Student: The target is a polyketide cyclase from Eubacteriales: MESMQKEIAKAFLQGVVTDKVREVYDLYTLPDFKHHNGFFSGDRESLLQGMIQSNEMFPNKKLTIKLAVAESPYVTVFSHVQITEGKEAAVVHIYRFKGEKIAEMWDISQEVSKDSPNKNGVF

The starting binder is a nanobody, numbered sequentially along its chain: QLQLVESGGGLVQAGGSMRLSCAASGSISGKIMGWHRQAPGKQRELVAAILDEKTYYDDSVKGRFTISRDNTKNTVYLQMNSLKVEDTAVYYCARLVYVFGGAAYWGQGTQVTVSS

Backbone model:
Amino acid sequence: MESMQKEIAKAFLQGVVTDKVREVYDLYTLPDFKHHNGFFSGDRESLLQGMIQSNEMFPNKKLTIKLAVAESPYVTVFSHVQITEGKEAAVVHIYRFKGEKIAEMWDISQEVSKDSPNKNGVF
Amino acid sequence: QLQLVESGGGLVQAGGSMRLSCAASGSISGKIMGWHRQAPGKQRELVAAILDEKTYYDDSVKGRFTISRDNTKNTVYLQMNSLKVEDTAVYYCARLVYVFGGAAYWGQGTQVTVSS
């Protein structure tokens, strides 16, 4: 279960930054999926529309998974997202599963700054 | 904290034009800036965005609206032409969080009303 849920979370994340966003969203999320991104309404469709618009604006985003850990029904994924040259973010997603479907999501992000005093970087 | 103040809204007849301005309290250079709008009873939606010279427009405004910026004045503009009644909304300036299309900072908004 944990291994399956972890692979689903990774597949979902890789798909949502591409033109496959609606496909993976419909495939892997429940009809009553809710999220806790503070920049949108918490309903299923507001986040989907936001991701579609982001992908249209930046069609060449690259998401690289740095870490994924699971303790069922939760999966946490730490990712590097490169939006365009010189614009990058570190993002943590937490997913709660019901079986093989995503029921709930939290996300936290930090922009990657070239001027950071931390010599270890964000990753 | 980046503060954003919109101005330039008001009443305009359909077919007319209007220019919105967004003054930022700090540098906007290298940041993704955008305009959102919220019509009564609807969710806030992204209308246009700009990063350096790259622009994005929602299909409903493409060809009619132009986003631009002046980094020396830390100001973002939205030129709105061929306005329609359905463009009636509160328009918000925002700094975008590009991974999700959402905004990290919002202005207080400026009302645009398009009369038939």

What is the site like?

Tutor: It combines greasy target residues, including F39, F40, M51, M57 and V91, with polar ones such as S54, K87, H93 and E111. All structures and binding changes here are computed by a model, not measured.

Student: What happens with V97→D and F100→Y in the binder's CDR3?

Tutor: Predicted affinity increases greatly, making this the best design so far. F100 lay against target V91 and H93; Y100 reaches V16, F40, L47, M51 and D107 and hydrogen-bonds to H93. A ring with a polar tip plausibly suits this largely greasy pocket. Binder D97 keeps valine's contact with target F39, though near the like-charged D107. Neither edit is tested alone.

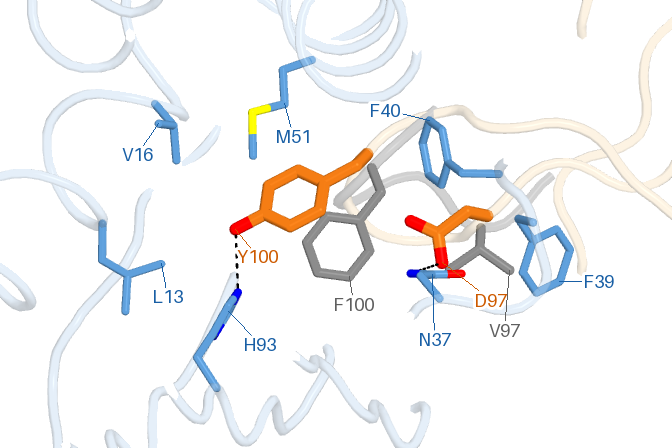
V97→D and F100→Y, with old side chains gray, new ones orange, and target residues including F39, F40 and H93 blue. Throughout, dashed lines are the polar contacts of just the one model drawn; the description keeps to bonds found in a majority of the models.

Student: Building on that, what about Y100→Q and A103→W?

Tutor: The design ranks far worse. Glutamine touches target M51 and hydrogen-bonds to S54 but loses most of the ring's packing, a likely cost. W103 trades a backbone hydrogen bond with target F39 for contacts with Q53 and M57, and the binder shifts.

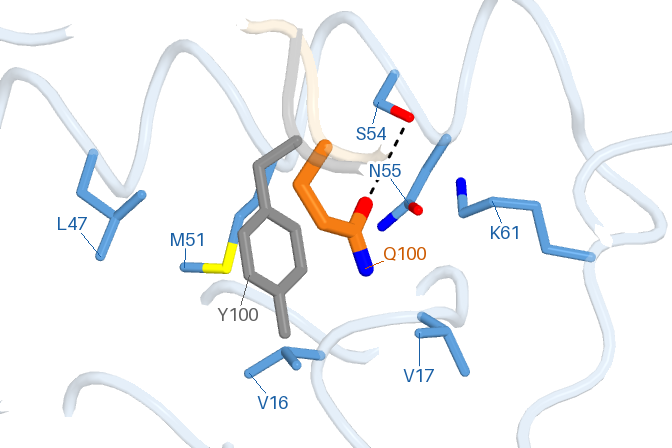
Y100→Q with target L47, M51 and S54.

Student: And Y56→V in CDR2, with A103→Y?

Tutor: Predicted affinity decreases sharply. Binder Y56 rested on target M57, and A103 bonded to F39's backbone. This design cannot be placed reliably, so contacts cannot explain the loss.

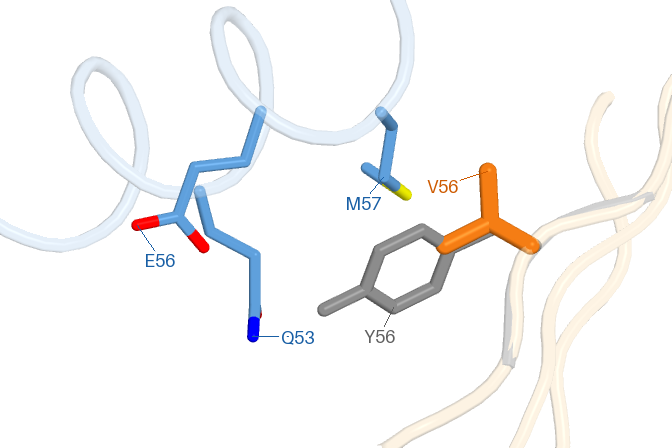
Y56→V, overlaid on the earlier pose, with target Q53, E56 and M57.

Student: What about G30→R in CDR1, with D97→I?

Tutor: That ranks far worse. Binder position 30 goes from grazing target E111 to a backbone hydrogen bond with K87, while I97 loses steady contact with F39. The binder shifts and its salt bridges rearrange, obscuring which edit is responsible.

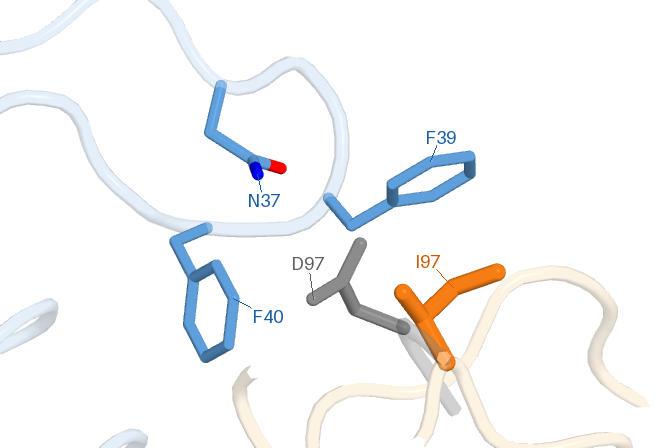
D97→I with target N37, F39 and F40.

Student: How do Y98→F and Y100→A fare?

Tutor: There is a large decrease in predicted affinity. F98 keeps target I83, A89 and E111 and adds K87 and E88. A100 manages only F40 and a backbone bond with M51, probably leaving the target's pocket underfilled.

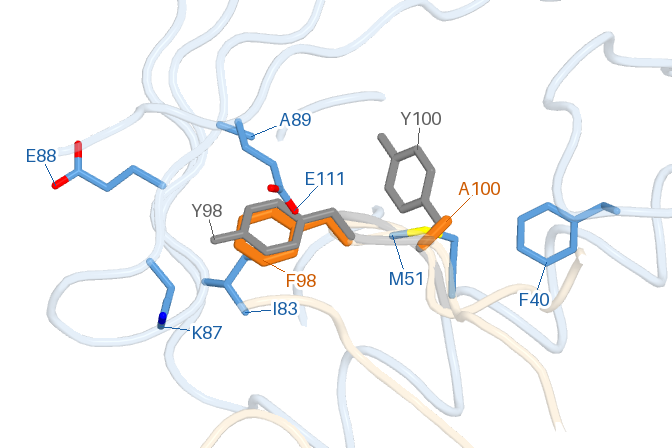
Y98→F and Y100→A with target F40, M51, I83 and E111.

Student: What about Y98→L and G101→L?

Tutor: This ranks far better and becomes the best design so far. Where glycine only brushed the target, L101 lies against helix residues Q53, S54 and M57, plausibly filling a gap. L98 keeps target I83 and E111 and swaps A89 for K87. The pair gains even though binder K31 and D52 lose their salt bridges.

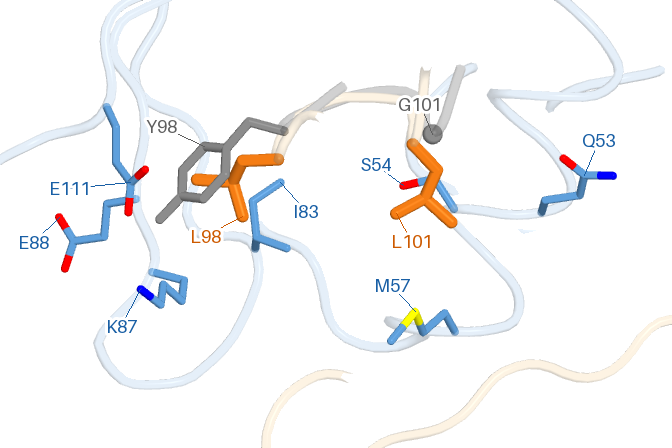
Y98→L and G101→L with target Q53, S54, M57 and I83.

Student: From there, what do L98→H and L101→T do?

Tutor: Predicted affinity decreases greatly. H98 hydrogen-bonds to target E111 but leaves K87. T101 bonds to the backbone of target G50 and keeps S54, but loses Q53 and M57. The new polar bonds apparently cannot replace the leucines' packing.

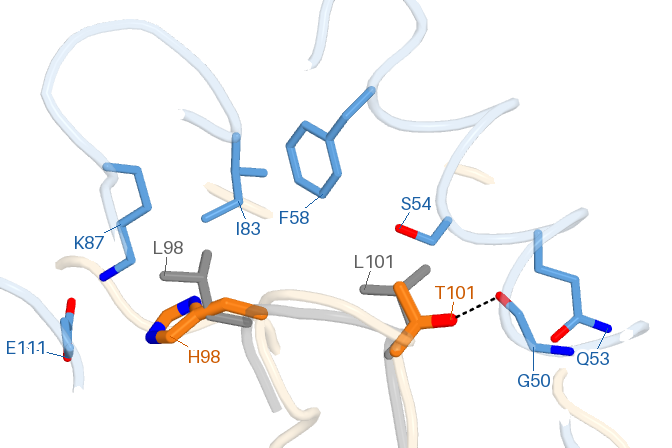
L98→H and L101→T with target G50, S54, I83 and E111.

Student: And T55→V with Y56→T?

Tutor: It ranks far worse. Binder position 55 hardly reaches target M57 either way. Y56 spanned target Q53, E56 and M57, whereas threonine retains only M57, and binder L101 also loses Q53. Reduced coverage of the helix may be the cost.

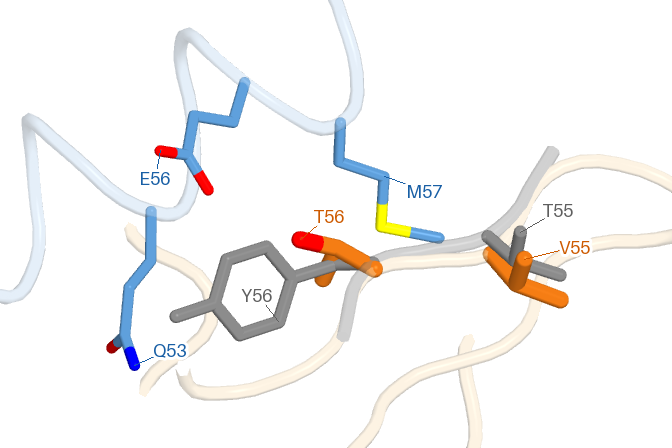
T55→V and Y56→T with target Q53, E56 and M57.

Student: What about I32→L and Y56→N?

Tutor: Predicted affinity decreases. Binder residue 32 moves from target F58 to M57. N56 keeps M57 and hydrogen-bonds to target E56 but loses Q53, again suggesting that a broad ring suits this surface.

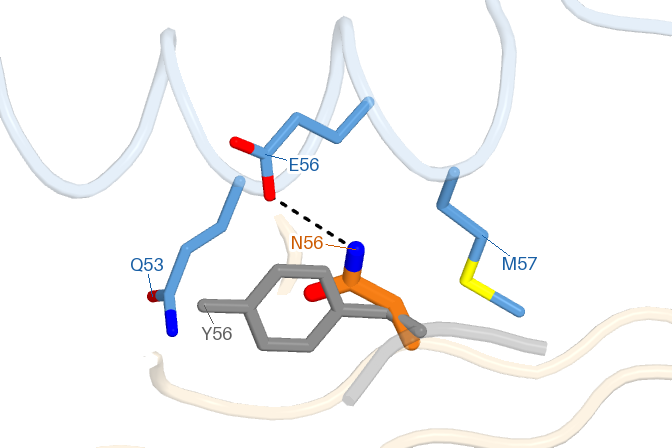
Y56→N with target Q53, E56 and M57.

Student: How about G30→Y and A104→E?

Tutor: The ranking is about the same, so neither is kept. Binder residue 30 still bonds to target K87 through backbone, which needs no particular side chain, and E104 rests on target F39 as alanine did.

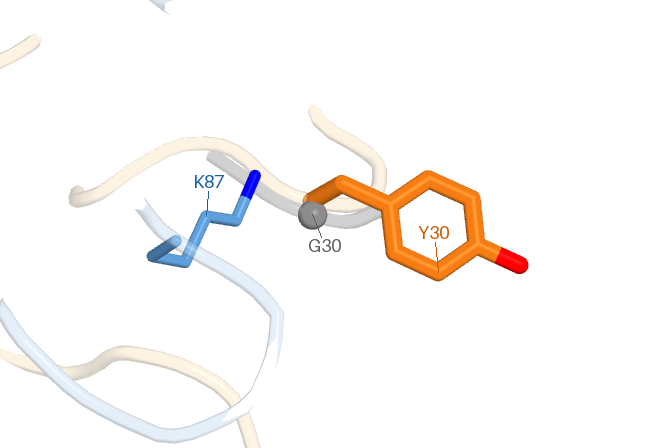
G30→Y with target K87.

Student: And G30→Q with V99→I?

Tutor: Predicted affinity holds about level, and the best design so far stands. The backbone bonds to target K87 and S54 persist. I99 touches target A89 as well as V91, without evident benefit.

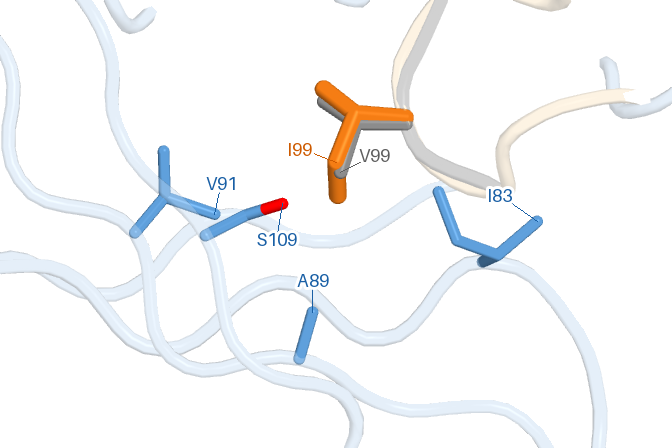
V99→I with target A89 and V91.

Student: What do T55→I and D97→V do?

Tutor: They leave the ranking essentially unchanged and are not carried forward. I55 still only skims target M57, and V97 meets F39 as aspartate did. Binder V99 exchanges target S54 and V91 for S109. Since valine serves here too, the earlier gain probably owed more to F100→Y than to V97→D.

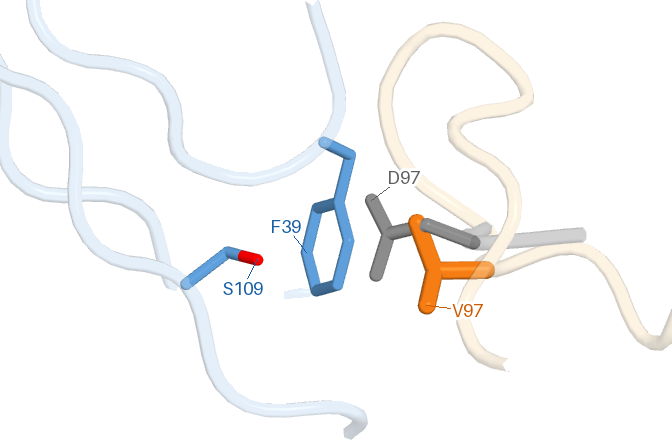
D97→V with target F39 and S109.

Student: What about Y100→F and L101→G?

Tutor: Predicted affinity decreases steeply. Phenylalanine still occupies the pocket but lacks the hydroxyl that bonds to target H93, while glycine gives up leucine's packing on Q53, S54 and M57. Either loss could matter.

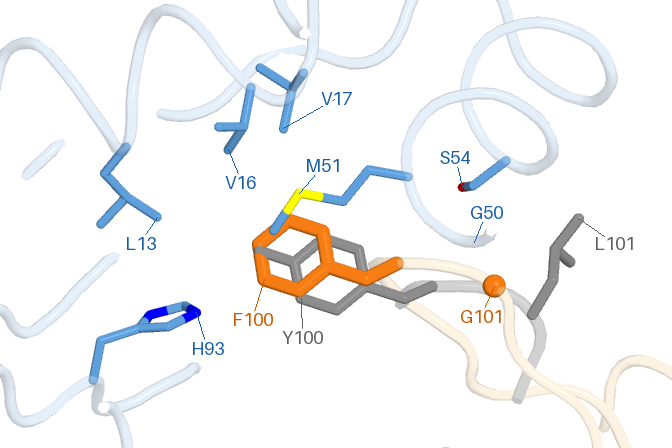
Y100→F and L101→G with target M51, S54 and H93.

Student: And Y100→F with L98→W?

Tutor: This also ranks far worse. F100 keeps target F40, L47 and M51 but loses the H93 bond. W98 keeps target I83 and E111, trading K87 for E88 and A89. The missing hydroxyl is again a suspect, though tryptophan's bulk may contribute.

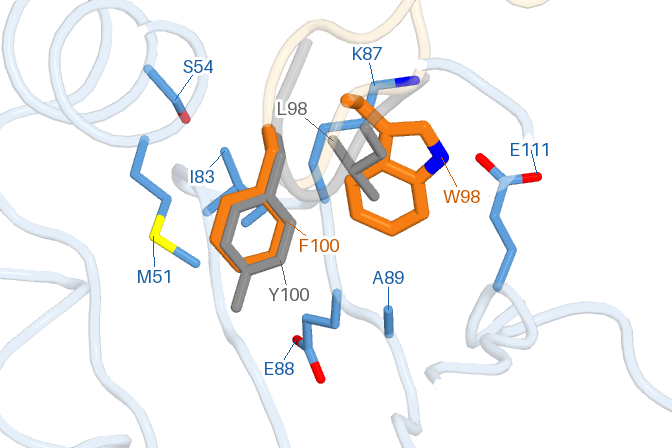
Y100→F and L98→W with target M51, I83 and A89.

Student: How do V99→T and Y100→V compare?

Tutor: They bring a large decrease in predicted affinity. T99 keeps target V91 but loses the backbone bond to S54. V100 touches only target F40, and seems too short to reach L47, M51 and H93.

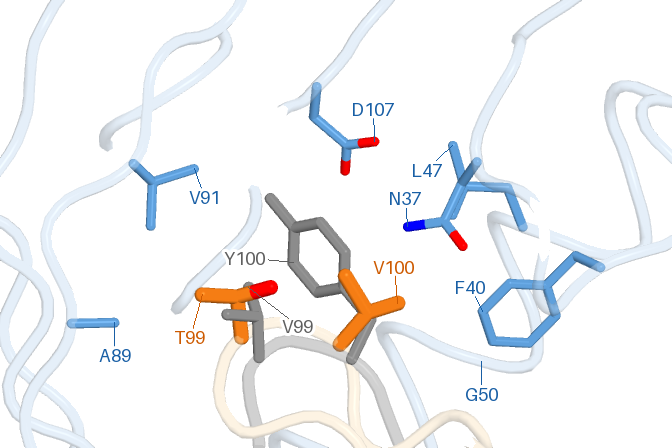
V99→T and Y100→V with target F40, L47 and V91.

Student: What about K31→Y and V99→I?

Tutor: The design ranks about level, so neither edit stays. Binder position 31 has no lasting target contact as lysine or tyrosine, and I99 again adds target A89 to little effect.

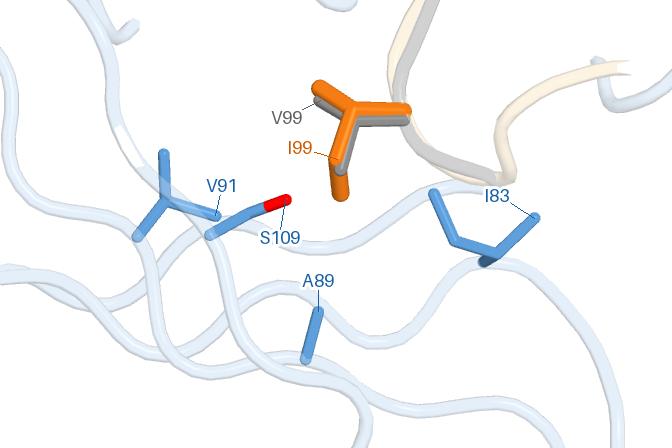
V99→I with target I83, A89, V91 and S109.

Student: Which design is best overall?

Tutor: The one carrying V97→D, Y98→L, F100→Y and G101→L: QLQLVESGGGLVQAGGSMRLSCAASGSISGKIMGWHRQAPGKQRELVAAILDEKTYYDDSVKGRFTISRDNTKNTVYLQMNSLKVEDTAVYYCARLDLVYLGAAYWGQGTQVTVSS

It ranks far better than the start, and its interface is predicted with confidence.

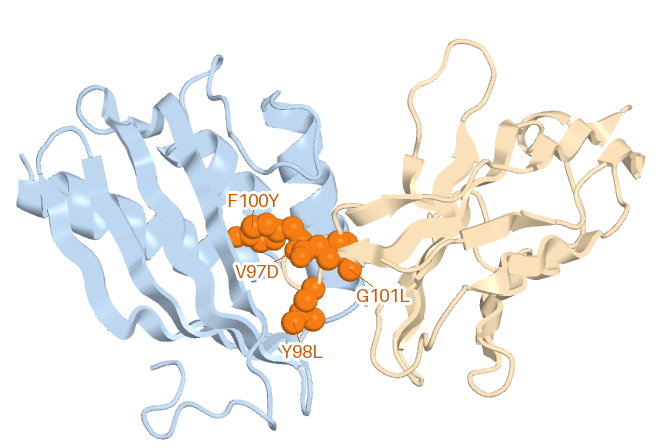
The whole final complex, target pale blue and binder pale orange, with side chains that differ from the start as orange spheres.

Student: So what does this target want from a binder?

Tutor: The predictions favor tyrosine at binder position 100, packed among target F40, L47 and M51 and hydrogen-bonded to H93. They favor leucines at binder 98 and 101, against target I83 and the Q53 to M57 helix respectively, with binder Y56 covering that helix too. Binder positions 30, 31, 55 and 104 tolerate some change, as do 97 (aspartate or valine) and 99 (valine or isoleucine).

Because the edits come in pairs, these assignments are inferences. They argue against shrinking binder Y100 or Y56, removing Y100's hydroxyl, or trading the leucines' packing for polar contacts.